The target is a DUF4224 domain-containing protein from Marinobacter.

Target sequence: MMFLTKDEVAILTGKSRRTQQKQVLEAAGIRYLENGIGELVVSRAHVEQKLGGREETTISGTTPNFEALRNAS

The starting design is a helical minibinder of 73 residues: SDDYKDEILKAYKKGGASDKDLTKVIAKQMRKAKKKHPGNKEKARILALRVQIFARQLPGKAKVAKEAWKRVN

The two are predicted to dock like this:
């Protein structure tokens, strides 16, 4: 499928509520759209390219707030 | 459900831990996550990407997380 299903978005983010799912996607740098009825539209290819490709995510800092990271991810 | 975060953080915080050791721990967590959907390759892959979302946000470890992903997929 070109887009993640609703169930796959819940699995990817580990969250059941759309507001929480959006927060995880944004923190991970994953693009998404909301359609006219509030459903999240997430490209499978984009997710795999972003997370599995060669593109780097740069995070500055040497001592993160691990609890915040644990909760946001 | 969040056991992979604790295991990865423990390995990350361990003094003297090499990128090689951290890669092994992350890959192990990805394989463990995939086993939760043994009959569905797409969902198993999504569960491994969920681990990647967390691991790539560790400071300085995006390449380590991508290496772990490549080993598993």
């Amino acid at each position: 499928m070109m887009f993640l299903t609703k169930d796959e978005v819940a699995i990817l983010t580990g969250k059941s509520r759309r507001t929480q799912q959006k927060q995880v996607l944004e923190a991970a740098g994953i693009r998404y759209l909301e359609n006219g009825i509030g459903e999240l539209v997430v490209s499978r290819a984009h997710v795999e390219q972003k997370l599995g490709g060669r593109e780097e995510t740069t995070i500055s800092g040497t001592t993160p707030n691990f609890e915040a990271l644990r909760n946001a991810s | 459900s969040d056991d992979y975060k604790d295991e990865i953080l423990k390995a990350y915080k361990k003094g003297g831990a090499s990128d090689k050791d951290l890669t092994k721990v992350i890959a192990k967590q990805m394989r463990k996550a995939k086993k939760k959907h043994p009959g569905n390759k797409e969902k198993a892959r999504i569960l491994a990407l969920r681990v990647q979302i967390f691991a790539r946000q560790l400071p300085g470890k995006a390449k380590v997380a991508k290496e772990a992903w490549k080993r598993v997929n």

The site is largely helical. Target I11, L12, V24, A28 and L51 form a nonpolar patch, flanked by acidic D7, E8 and E48 and by glycines G14, G52 and G53. All structures and outcomes here are computed predictions, not measurements.

The binder lays helix 3 across this patch, with I46, L49 and I53 on the nonpolar surface and K43 and R45 forming salt bridges to target D7 and E48. Helix 4 sits by target G52 and G53, while helix 1 meets the target's C-terminal stretch. From here on, residues belong to the binder unless marked as the target's.

The first mutant, R50V with Q57V, scores far below the starting design, which remains the current lead. In helix 3, R50 originally rests against target L12 and G14, while Q57 touches target L69 and hydrogen-bonds to target S73. Valine has neither their reach nor their polar groups, which may explain the drop, but the mutant cannot be placed reliably on the target.

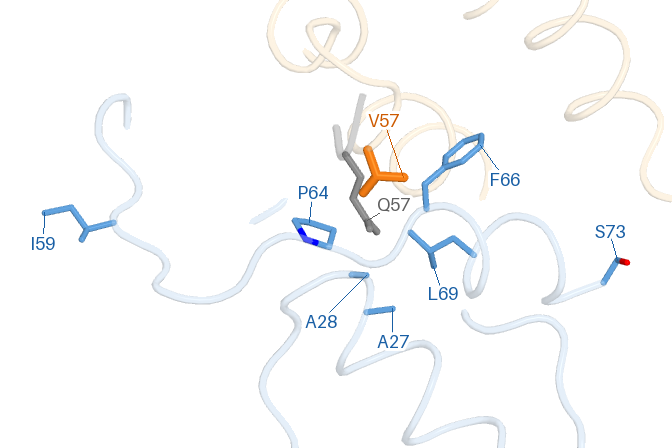
Q57V near target A27, A28, F66, L69 and S73, with the old side chain gray, the new one orange and target residues blue. The close-ups each come from a single predicted structure, whose polar contacts are dashed; the description keeps to bonds found in a majority of the models.

H37F with A62E is predicted to stabilize the complex, and both mutations are carried forward. The loop residue H37 has no stable partner, whereas F37 packs against target I11. In helix 4, A62 grazes target T57 and E62 makes no lasting contact. R50 gains a hydrogen bond to the backbone of target I11, while K13, F54 and K66 give up some contact. Nonpolar cover for target I11 is a plausible benefit, though neither mutation is tested alone.

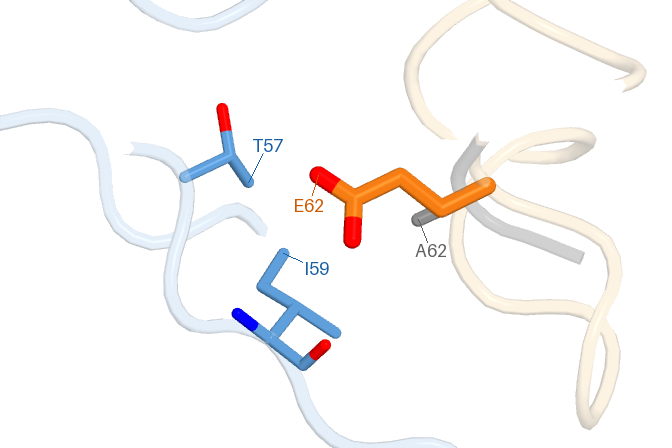
A62E beside target T57 and I59.

Combining D2Q with R50V is predicted to destabilize the complex greatly. Loop position 2 stays out of the interface either way. V50 still touches target L12 but loses target G14 and the hydrogen bond to target I11, making the shortened side chain at 50 the likelier cause.

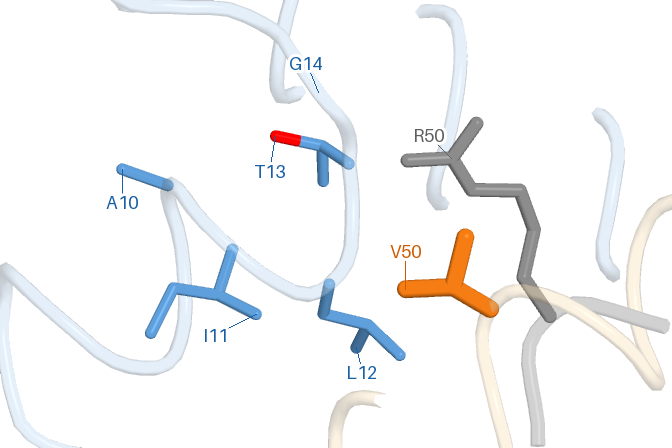
R50V beside target residues A10 through G14.

The mutant carrying Y4Q and P59S scores far below the current lead. Neither position 4 in helix 1 nor loop position 59 holds the target steadily, before or after, and the contacts explain little beyond R50 losing its backbone hydrogen bond. Proline restricts backbone motion, so serine might loosen the binder itself.

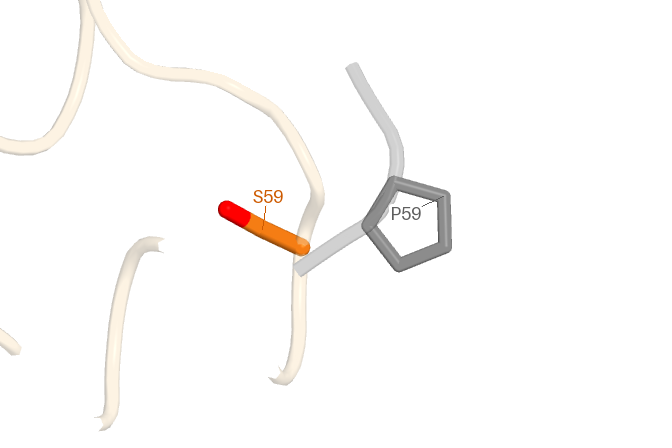
P59S, with the old binder overlaid on the new pose and no target residue near enough to draw.

A large destabilization is predicted for R50I with K66E, and no reliable pose emerges. In the current lead, R50 engages target I11, L12 and G14, and K66 in helix 4 leans on target G53. Isoleucine cannot donate arginine's side-chain hydrogen bond, and glutamate brings negative charge near target E55; either could contribute.

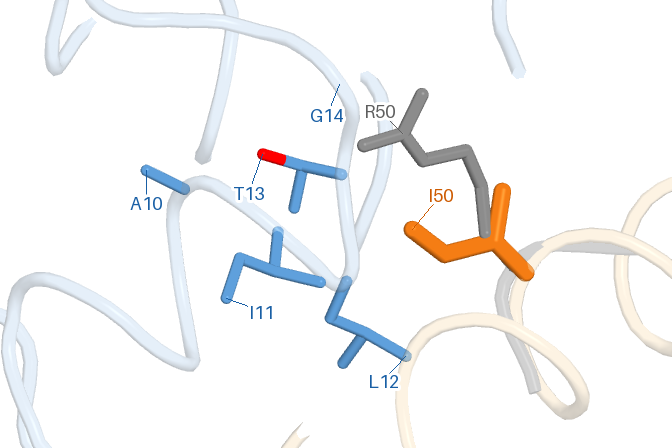
R50I overlaid on the earlier design's pose, beside target A10 through G14.

With F54D and L58I, the design scores below the current lead. Neither position, in helix 3 and the following loop, has a persistent target partner in either design, so the contacts offer no explanation. Aspartate's poor fit in helices is one possibility.

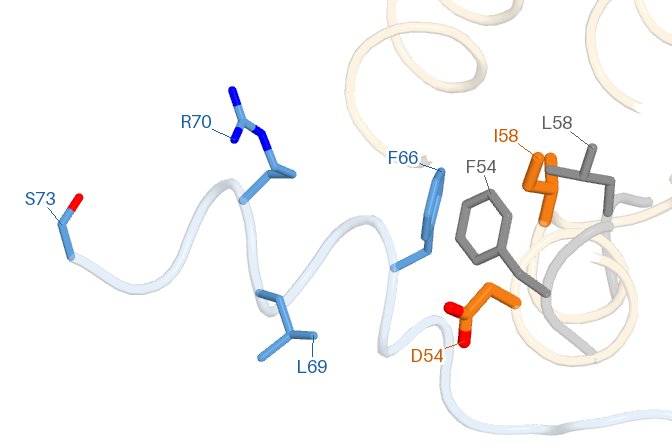
F54D and L58I near target F66, L69, R70 and S73.

E42L together with G60N is predicted to destabilize the complex strongly. In helix 3, E42 only brushes target E8, while L42 packs against target E8 and R44, so added contact is no guarantee of improvement. Leucine may suit those charged neighbors poorly, or the loop at 60, which stays off the target, may need glycine's flexibility.

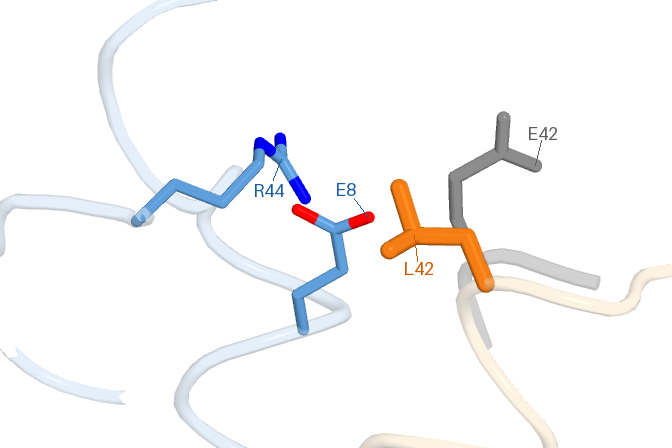
E42L with target E8 and R44.

A11L with K66L scores above the current lead and takes its place. Position 11 in helix 1 makes no steady target contact as either residue. At 66, lysine's contact with target G53 gives way to leucine packing on target L51 and G52. A leucine and an adjacent glycine offer a surface that a nonpolar side chain can approach closely, which probably helps, although A11L could also act within the binder.

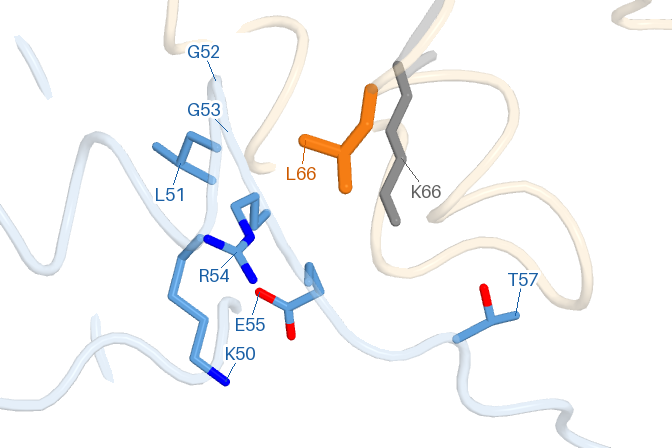
K66L beside target K50 through E55 and T57.

Introducing F54W and L66S is predicted to destabilize the complex severely. W54 reaches target L69 and A72, and helix 1 gains contacts with the same C-terminal stretch. However, S66 leaves target L51 and G52 and merely skims target G53, I53 loses target V24, and R50 loses its hydrogen bond. Gains at the periphery apparently do not repay losses at the central patch.

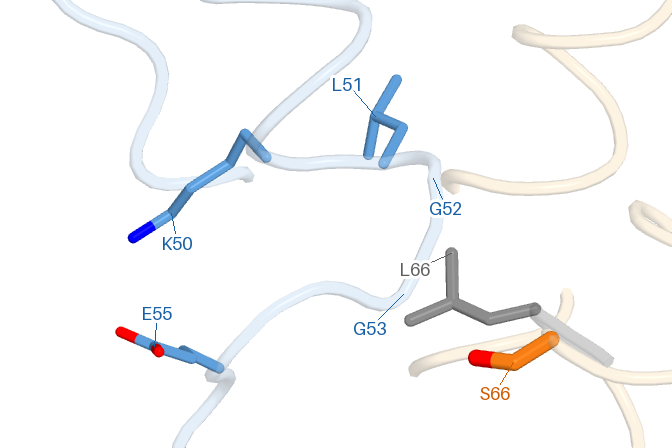
L66S near target K50, L51, G52, G53 and E55.

The R56A and L66K mutant scores below the current lead. R56, in helix 3, hydrogen-bonds to the backbone of target A28 and pairs with target E55, though it lies near the like charge of target K50. Alanine keeps none of this. K66 exchanges packing on target L51 and G52 for a hydrogen bond to the backbone of target G53. Either loss could matter.

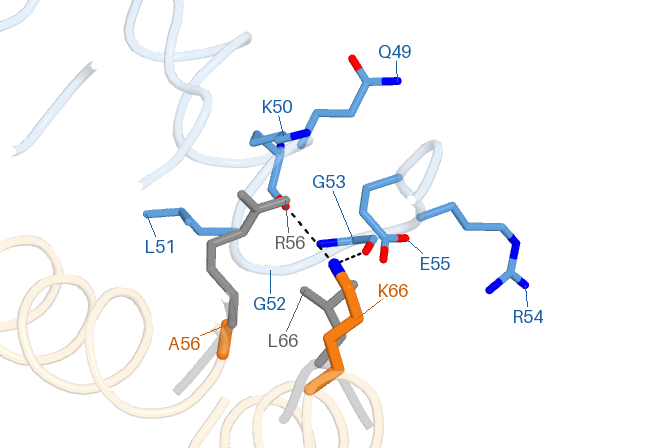
L66K and R56A alongside target Q49 through E55.

R50W paired with L66S scores far below the current lead. The binder adopts a different pose, in which W50 leaves target I11 and lies against target L4, L12, R44, V47, E48 and L51, while S66 has no steady partner. The bulky ring may favor another docking arrangement, so its broad contact cannot be read as an addition to the old interface.

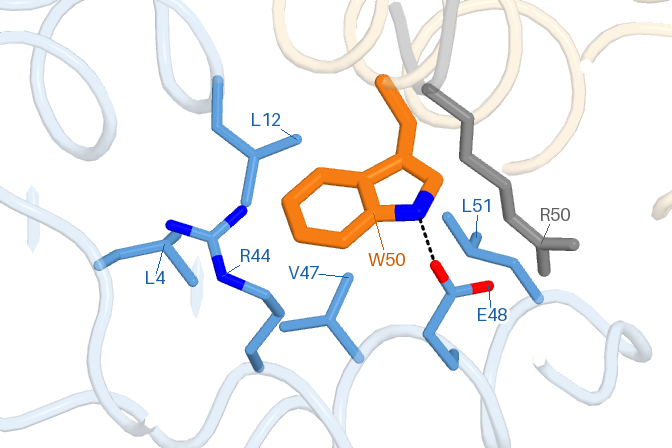
R50W, with the old binder overlaid on the new pose, among target L4, L12, R44, V47, E48 and L51.

For R45F with L66D, the prediction is a greatly destabilized complex with no dependable pose. Phenylalanine cannot form the salt bridge from R45 to target E48, and aspartate puts a charge where L66 covers target L51 and G52. Both substitutions seem mismatched to their surroundings.

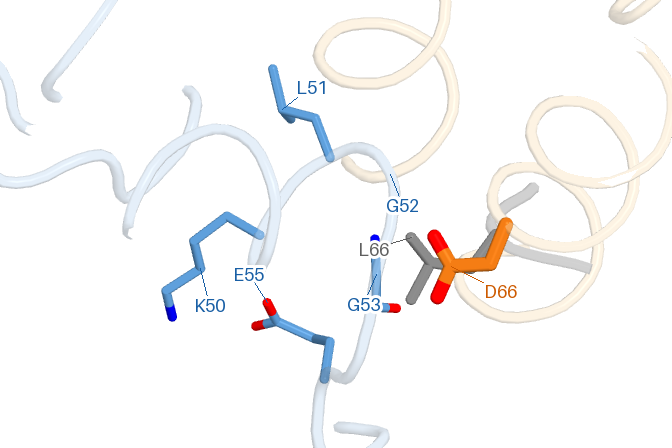
L66D overlaid on the earlier design's pose, near target K50 through G53 and E55.

L49Q with L66Y is predicted to destabilize the complex sharply. Q49 retains leucine's contact with target L51 and adds a hydrogen bond to target E48, but Y66 only grazes target G52, and I53 loses target V24. A polar amide may be costly against the nonpolar patch, and tyrosine may be too bulky to sit as L66 does.

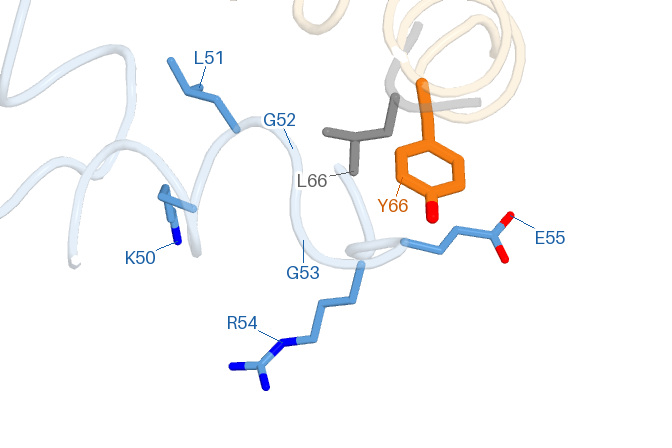
L66Y beside target K50 through E55.

F37H and L66K, which restore two starting residues, together score far below the current lead. H37 scarcely reaches target I11, and K66 trades leucine's packing for hydrogen bonds to the backbone of target G53 and E55. Because A62E and A11L are still present, this mutant supports the value of F37 and L66 as a pair, without separating their shares.

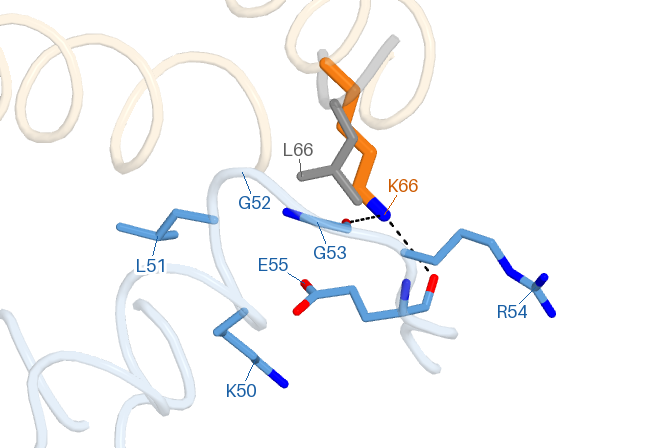
L66K beside target K50 through E55.

I53Y with R56H is predicted to destabilize the complex. I53 nestles among target L12, V24, A28 and L51, of which Y53 keeps only the latter two, and H56 loses arginine's contacts. The pose shifts, bringing E42 to target M1 and R44 and taking L66 off target G52. The pocket at 53 may be too tight for tyrosine.

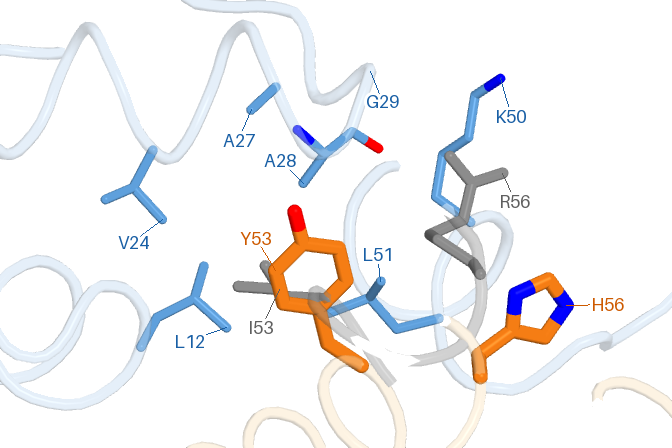
I53Y and R56H near target V24, A27, A28, G29, K50 and L51.

The mutant with F37Y and I53V scores below the current lead. Y37 covers target I11 as phenylalanine does, but V53 no longer reaches target V24, and R50 loses its backbone hydrogen bond. Valine, one carbon smaller than isoleucine, may underfill the pocket, though a cost from the new hydroxyl at 37 cannot be excluded.

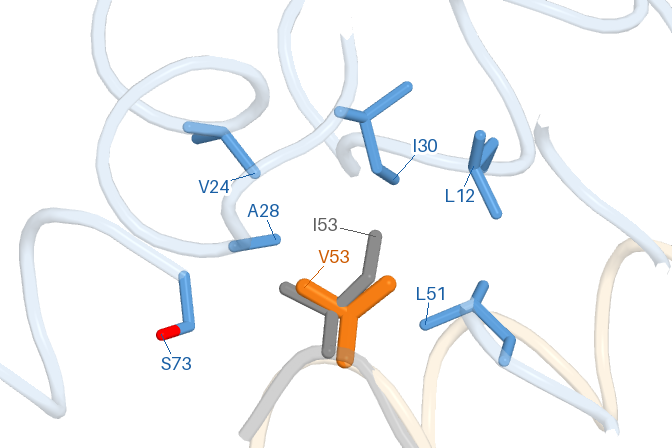
I53V among target L12, V24, A28, I30, L51 and S73.

L47A with R56L is predicted to stabilize the complex, and both mutations are kept. In helix 3, L47 packs on target I11, which A47 only brushes. L56 gives up arginine's bonds to target A28 and E55, removes a positive charge near target K50, and settles against target L51. Since the alanine and histidine mutants also remove that arginine yet score lower, the new packing is the more appealing explanation, although each comes with a second mutation. R50 loses its hydrogen bond to target I11 here too, so that bond appears dispensable.

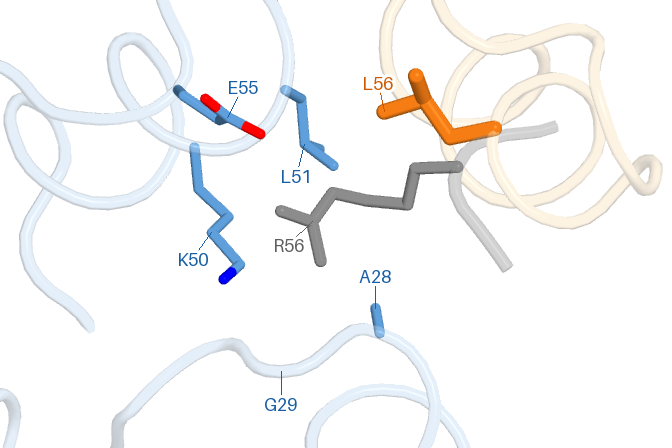
R56L near target A28, G29, K50, L51 and E55.

This mutant is the best design overall. It carries A11L, H37F, L47A, R56L, A62E and K66L, scores far above the start, and has a confidently predicted interface.

Final sequence: SDDYKDEILKLYKKGGASDKDLTKVIAKQMRKAKKKFPGNKEKARIAALRVQIFALQLPGKEKVALEAWKRVN

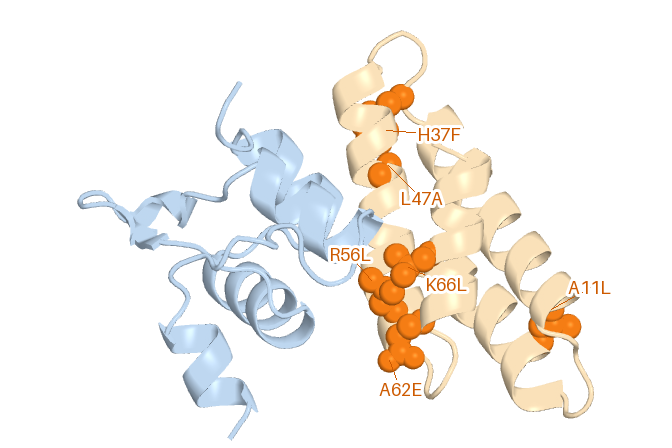
The whole final complex, with the target pale blue, the binder pale orange and side chains that differ from the start as orange spheres.

The predictions favor a binder whose helix 3 covers the target's nonpolar patch with aliphatic side chains: I46 on target E8, I11 and L12, L49 and L56 on target L51, and I53 among target L12, V24, A28 and L51. Phenylalanine at 37 extends that cover over target I11, while L66 and W69 lie on target G52. Around this core, the favored design keeps positive K43 and R45 opposite target D7 and E48, Q52 hydrogen-bonded to the backbone of target L51, and the long R50 side chain along target L12 and G14.

Because the mutations come in pairs, preferences at single positions remain inferences. With that caution, the predictions argue against replacing R50 with valine, isoleucine or tryptophan, making position 53 larger or smaller, and putting a charged, small polar or tyrosine side chain at 66. They also disfavor gaining contacts on the target's C-terminal stretch at the expense of close packing on its nonpolar patch.